Biochemist: The target is a protein containing the C-terminal domain of sporulation initiation factor Spo0A.

Target sequence: MAKEETKLVLFLKSIGISGRYKGFYYLKEAVFLVLQDEHCLCKVQENIYRPIAERNHVSLSSVARAIRTVCLTASTNETQLRKFFPNYSFHGTLYPKELIELAADYVRYH

Starting nanobody, numbered sequentially like the target: QLQLQESGPGLVKPSETLSLTCTVSGGSVKEFFYYWGWIRQPPGKGLEWIGHILSGGRADYNPSLENRVTISVDTSKNQFSLKLSSVTAADTAVYYCARKNFGSDYYDHRGQGTLVTVSS

Modelled complex:
């Protein structure tokens, strides 16, 4: 397993996102896309969800729903998120774009 | 179908830089979800991972080589390359370029390999 994948798996598990969620796998793919081109975050549906949906032979809405589910799970682990990102202003529910960006930042800088 | 072809000098002098290029045909180095890597096999020894690169330029290297290795990608030529500096006889090996799918532990395509000999 590549170094960035190992870091990402450990981070996701620490905030309650495990392989039992479809969104775990889609989120790993989303972070991988952002690591190649940060500009993907400008249009998440077109630049992130669509390639993932095509690769996995599922609908764009299925990808979006699965990632939203893991965002809700991560939101219940705010204490752990604040340890990783002490300067980030958390405001309750963590949105998909936010989670993808934070996970990518974790892989780059930790 | 996808093909990977190594090219570069087969003979390199000690202390110089080994430079190889992998040309990709039947596919694109810009494709999502792939690592583009280099591996080598010294005579009589096993395969050694050198490193890999993503199309956006992010690379990861074998810690034992990272001070001497640079991998780069040229999306306009559909190529990626290896530079290994300050070579010695220990760097004599067959060098392969390869593609690995994200989330996989194995390369799904590999070039035929090119022998590089480090010799005075």
């Amino acid at each position: 397993m590549a170094k960035e994948e190992t870091k990402l798996v450990l981070f996701l598990k620490s905030i309650g996102i495990s392989g039992r969620y479809k969104g775990f796998y889609y989120l790993k793919e989303a972070v991988f896309l952002v690591l190649q081109d940060e500009h993907c975050l400008c249009k998440v549906q077109e630049n992130i969800y669509r390639p993932i949906a095509e690769r996995n032979h599922v609908s764009l809405s299925s990808v979006a729903r699965a990632i939203r589910t893991v965002c809700l799970t991560a939101s219940t682990n705010e204490t752990q998120l604040r340890k990783f990102f002490p300067n980030y202003s958390f405001h309750g529910t963590l949105y998909p774009k936010e989670l993808i960006e934070l996970a990518a930042d974790y892989v780059r800088y930790h | 179908q996808l093909q990977l072809q190594e090219s570069g000098p087969g003979l390199v002098k000690p202390s110089e830089t080994l430079s190889l290029t992998c040309t990709v045909s039947g596919g694109s180095v810009k494709e999502f979800f792939y690592y583009w890597g280099w591996i080598r096999q010294p005579p009589g020894k096993g395969l050694e991972w050198i490193g890999h690169i993503l199309s956006g330029g992010r690379a990861d290297y074998n810690p034992s080589l990272e001070n001497r290795v640079t991998i780069s990608v040229d999306t306009s030529k559909n190529q990626f390359s290896l530079k290994l500096s300050s070579v010695t006889a220990a760097d004599t090996a067959v060098y392969y370029c390869a593609r690995k799918n994200f989330g996989s532990d194995y390369y799904d395509h590999r070039g035929q390999g090119t022998l590089v000999t480090v010799s005075s």

Structural biologist: All structures and effects here are computed predictions rather than measurements, and real binding may differ.

Biochemist: Is the nanobody's G56S variant predicted to strengthen or weaken binding?

Structural biologist: To weaken it greatly. G56, in CDR2, only grazes target Q36, and with serine the binder has no reliable placement. Glycine may allow a backbone shape or close approach that a side chain hinders.

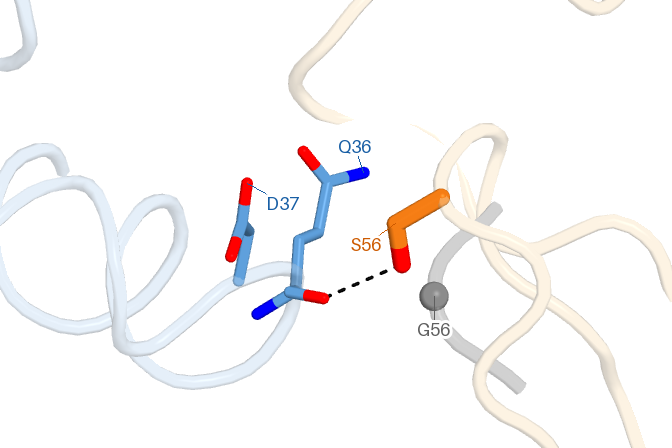
G56S near target Q36 and D37, with the old residue in gray, the new in orange and the target's residues in blue. Dashes in these pictures mark polar contacts in a single prediction; the text follows the consensus of the predictions, so the two can differ.

Biochemist: Give me a call on D60R: keep, cut, or indifferent?

Structural biologist: Cut; predicted binding is far worse. D60, in CDR2, rests against target K3, close to the like charge of target E4. Arginine might suit E4, yet no dependable complex emerges, perhaps because it puts a positive charge beside K3.

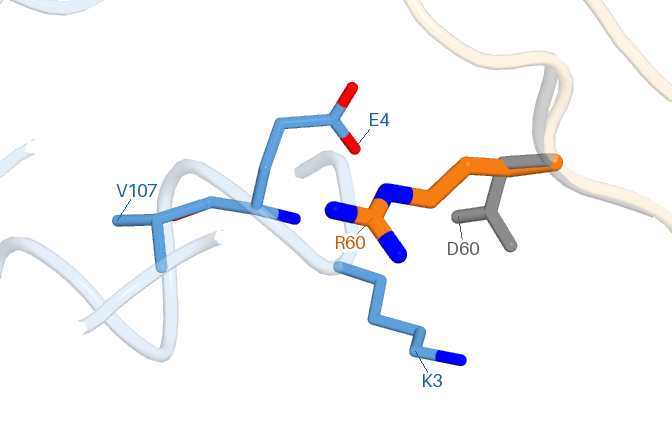
D60R laid onto the earlier design's pose, with target K3, E4 and V107.

Biochemist: How would L54I change the binder's engagement with the target?

Structural biologist: It is expected to weaken engagement sharply. L54, in CDR2, lies against target F32 and Q36, while the isoleucine variant cannot be placed with confidence. Both side chains are hydrophobic, so branching next to the backbone may be the problem.

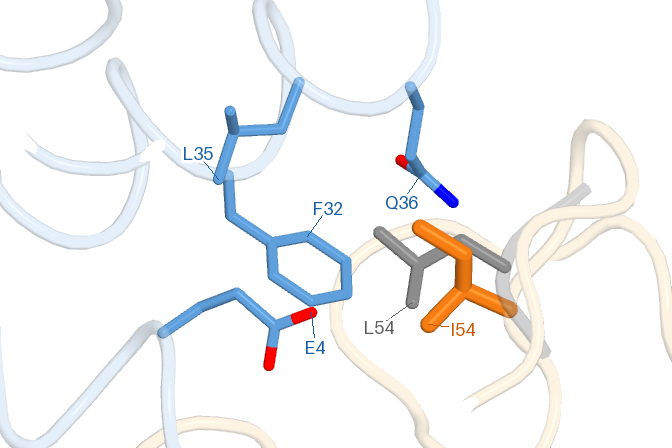
L54I with target E4, F32, L35 and Q36.

Biochemist: What does E31D do to binding?

Structural biologist: It greatly weakens predicted binding. E31, in CDR1, only brushes target Q36, yet shortening it while keeping its charge leaves the binding mode uncertain. The contacts don't explain so large an effect.

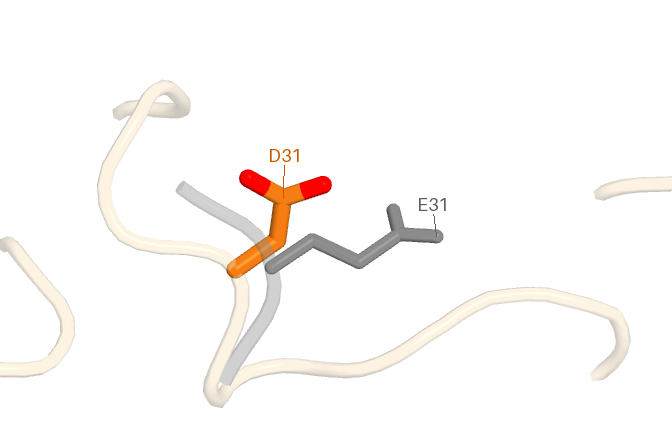
E31D laid onto the earlier design's pose, with no target residue close enough to draw.

Biochemist: How would you describe the impact of N101Q on binding?

Structural biologist: Strongly negative, by prediction. N101, in CDR3, hydrogen-bonds to target R55, and glutamine gives no trustworthy arrangement. Its extra methylene may carry the amide out of position.

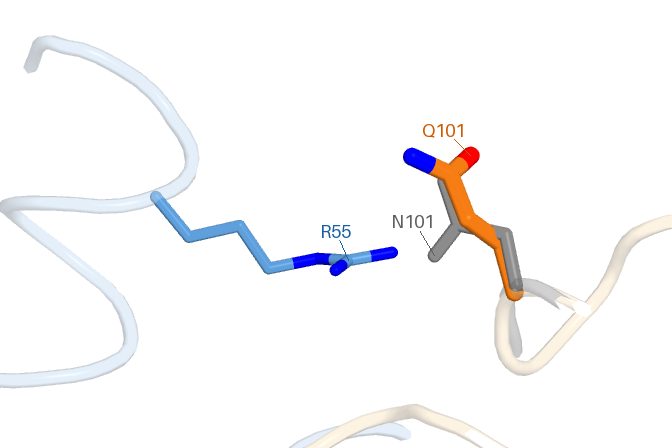
N101Q laid onto the earlier design's pose, with target R55.

Biochemist: How would G103Y change the interaction with the target?

Structural biologist: It would be expected to weaken it severely. The backbone of G103, in CDR3, hydrogen-bonds to target E5. With tyrosine the binder's position is unresolved, which suggests too little room for a ring.

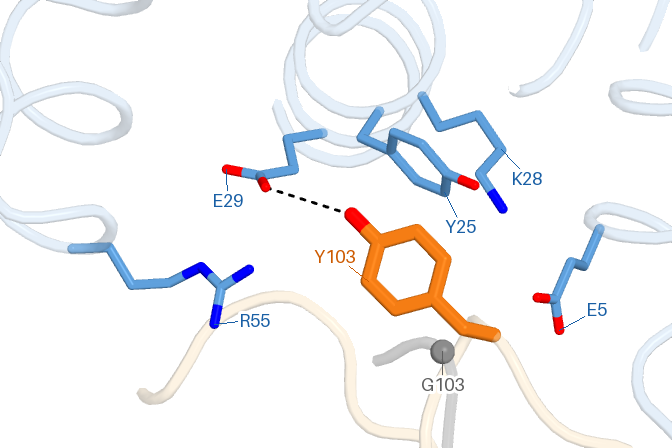
G103Y with target E5, Y25, K28, E29 and R55.

Biochemist: Is F102Y predicted to strengthen or weaken binding?

Structural biologist: To weaken it, by a lot. F102, in CDR3, nestles among target E5, K28, E29 and F32, and the tyrosine variant finds no convincing fit. The added hydroxyl may be crowded, or buried without a partner.

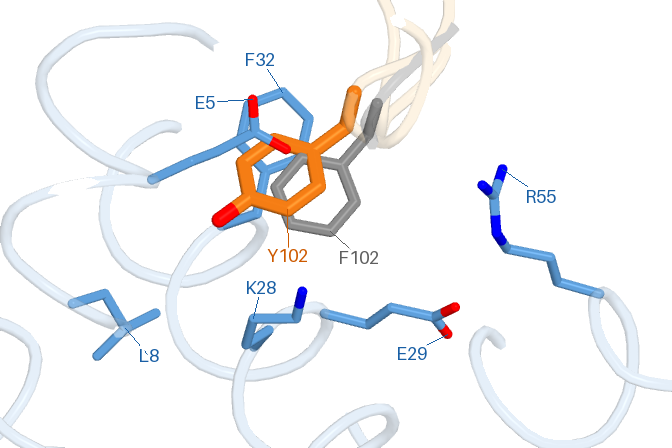
F102Y laid onto the earlier design's pose, with target E5, K28, E29 and F32.

Biochemist: Your call on N101E: keep, cut, or indifferent?

Structural biologist: Keep; predicted binding improves greatly. The hydrogen bond to target R55 becomes a salt bridge, and binder L54 gains contact with target L35. Glutamine has similar length and fares badly, so charge is the likely reason. This variant becomes the working design.

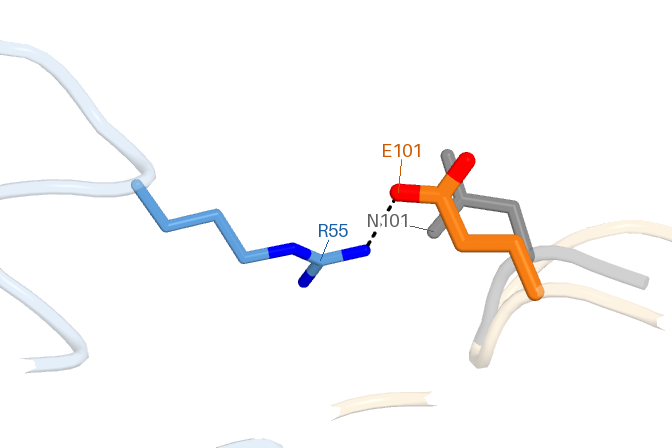
N101E with target R55.

Biochemist: How would G56T change that design's engagement?

Structural biologist: It weakens modelled engagement greatly. In the working design, G56 makes a backbone-to-backbone hydrogen bond with target Q36. Threonine merely leans on Q36, and binder L54 and R58 both lose target L35. As with serine, a side chain seems to keep CDR2 from settling in.

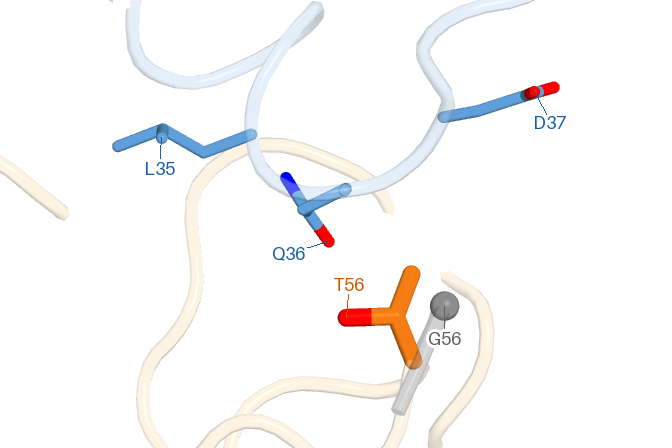
G56T with target L35, Q36 and D37.

Biochemist: What does F33R do to binding?

Structural biologist: Predicted binding falls steeply. F33, in CDR1, sits against target E29, L33, P51 and R55, with a backbone hydrogen bond to target Q36. Arginine leaves the complex poorly defined. It could pair with E29, but losing the ring and approaching the positive R55 probably cost more.

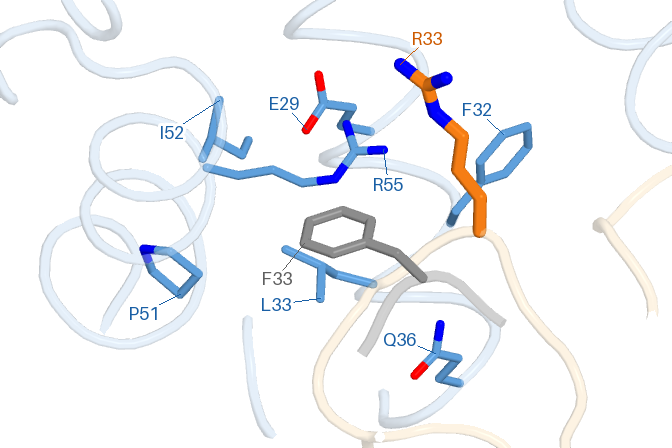
F33R with target E29, L33, Q36, P51 and R55.

Biochemist: How would you describe the impact of R58L?

Structural biologist: Strongly positive, by prediction. R58, in CDR2, forms a salt bridge with target E4 and touches target L35, but lies near the positive target K7. Leucine keeps the L35 contact, and binder E31 gains a backbone hydrogen bond to target Q36. Nonpolar packing without the repulsion apparently outweighs the salt bridge. R58L joins N101E in the working design.

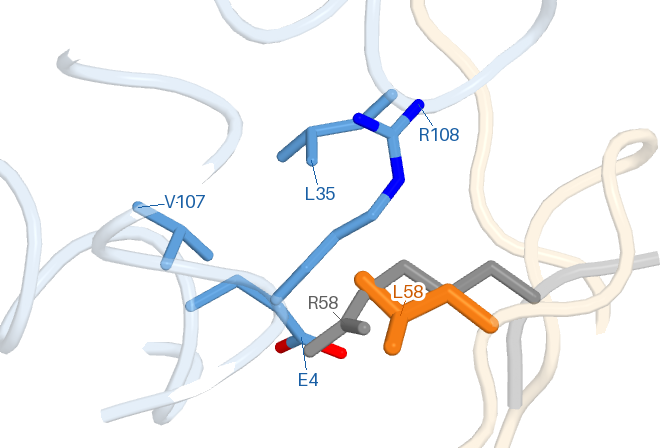
R58L with target E4, L35, V107 and R108.

Biochemist: How would L54A change the interaction?

Structural biologist: It would weaken it greatly, as modelled. L54 meets target F32, L35 and Q36, and alanine no longer reaches L35. Binder E31 and F33 lose their backbone hydrogen bonds to target Q36, and binder H52 loses its hydrogen bond to target E4. New bonds from binder Y35 to E4 and binder S55 to Q36 apparently don't compensate. Taken with isoleucine, this suggests that leucine's reach and shape both matter.

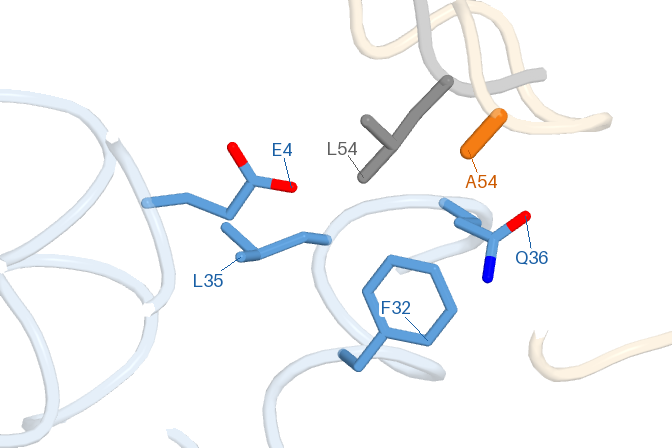
L54A with target E4, F32, L35 and Q36.

Biochemist: Is S55K predicted to strengthen or weaken binding?

Structural biologist: To weaken it sharply. S55, in CDR2, only skims target Q36 in the working design. Lysine presses against Q36, but binder E31 and F33 lose their backbone hydrogen bonds to it, and binder F32 loses target P51. The longer side chain may push CDR1 out of register.

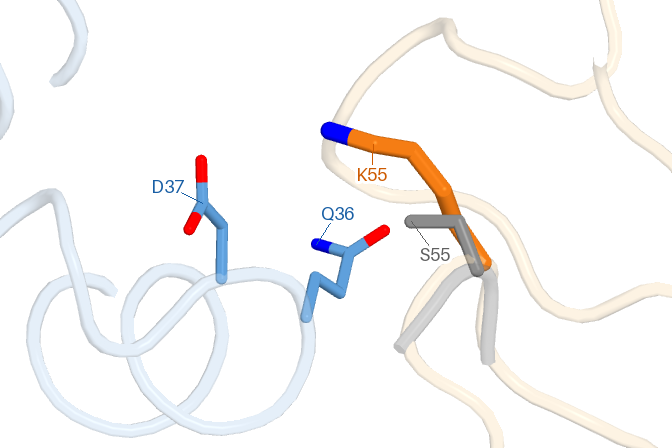
S55K with target Q36 and D37.

Biochemist: And Y35I: keep, cut, or indifferent?

Structural biologist: Cut; computed binding is much worse. Y35, in CDR1, contacts target A2, E5 and F32 and hydrogen-bonds to E5. Isoleucine retains only target F32, which binder F33 now also touches, and binder G103 loses its backbone bond to E5. Tyrosine's length and hydroxyl probably help hold E5 in place.

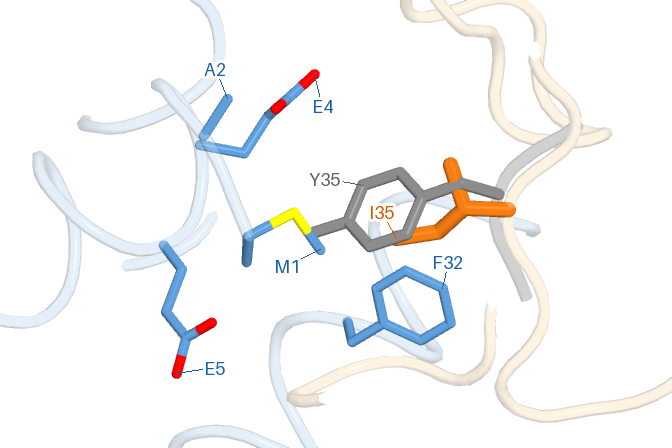
Y35I with target A2, E4, E5 and F32.

Biochemist: How would the binder replacement F32K change engagement?

Structural biologist: It strengthens predicted engagement. At this CDR1 position, lysine lies against target L33 and P51 just as phenylalanine does. Its hydrocarbon stem may stand in for the ring, but the contacts don't explain the gain. The working design takes on F32K.

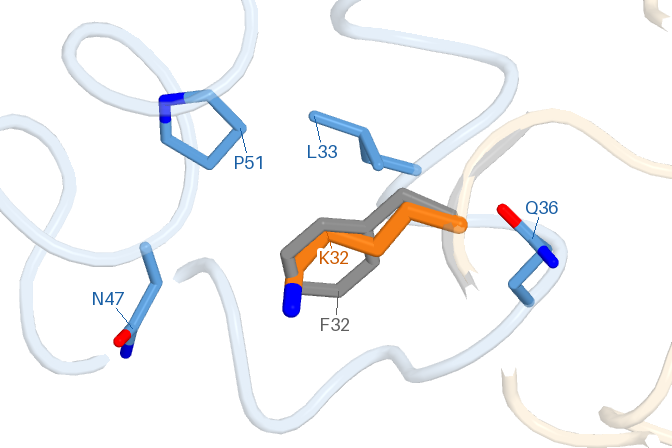
Binder F32K with target L33, Q36, N47 and P51.

Biochemist: What does G103S do to binding?

Structural biologist: Nothing notable; predicted binding holds about steady. Serine keeps the backbone hydrogen bond to target E5 and adds another from its side chain, without evident benefit. There seems to be room for a small residue, though not for tyrosine. The working design keeps glycine.

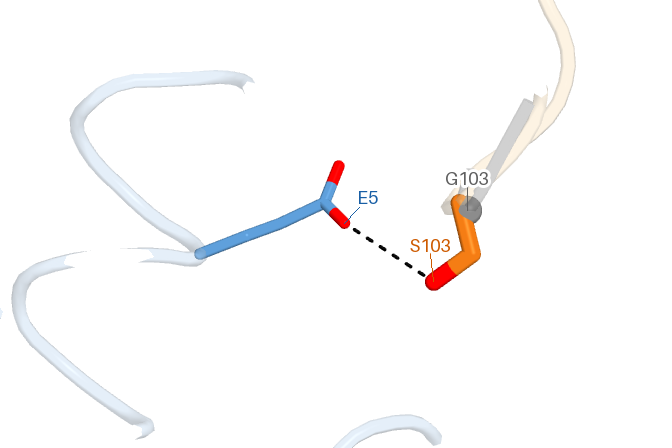
G103S with target E5.

Biochemist: Which design comes out best overall?

Structural biologist: The one carrying F32K, R58L and N101E. It ranks far above the start, and its interface is predicted with confidence.

Its sequence: QLQLQESGPGLVKPSETLSLTCTVSGGSVKEKFYYWGWIRQPPGKGLEWIGHILSGGLADYNPSLENRVTISVDTSKNQFSLKLSSVTAADTAVYYCARKEFGSDYYDHRGQGTLVTVSS

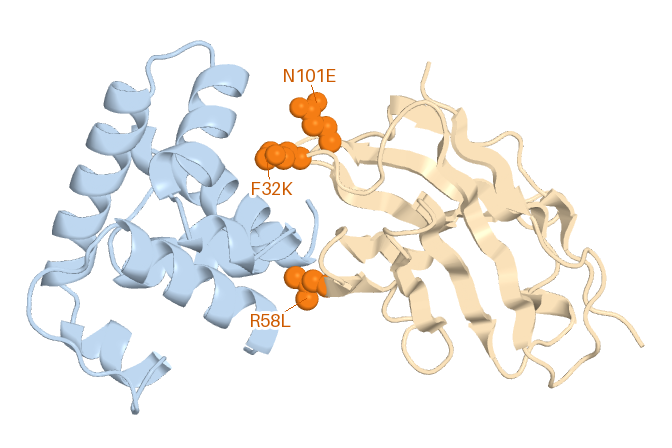
The whole final complex, with the target in pale blue, the binder in pale orange and side chains that differ from the start as orange spheres.

Biochemist: So what does this target want from a binder?

Structural biologist: The predictions favor closely fitted aromatic and nonpolar side chains against its helices. Binder F33 covers target E29, L33, P51 and R55, binder Y35 and F102 share target E5 and F32, and binder L54 and L58 both meet target L35. They also favor glutamate at binder 101, facing target R55, and lysine over phenylalanine at binder 32.

Backbone hydrogen bonds to target Q36 and E5 appear worth protecting, with glycine at binder 56, serine rather than lysine at 55, and glycine or serine at 103. The predictions argue against arginine at binder 33, 58 or 60, and against shrinking Y35 or L54. They also warn against assuming that a conservative replacement is safe, since E31D, L54I, N101Q and F102Y are all expected to bind far more weakly.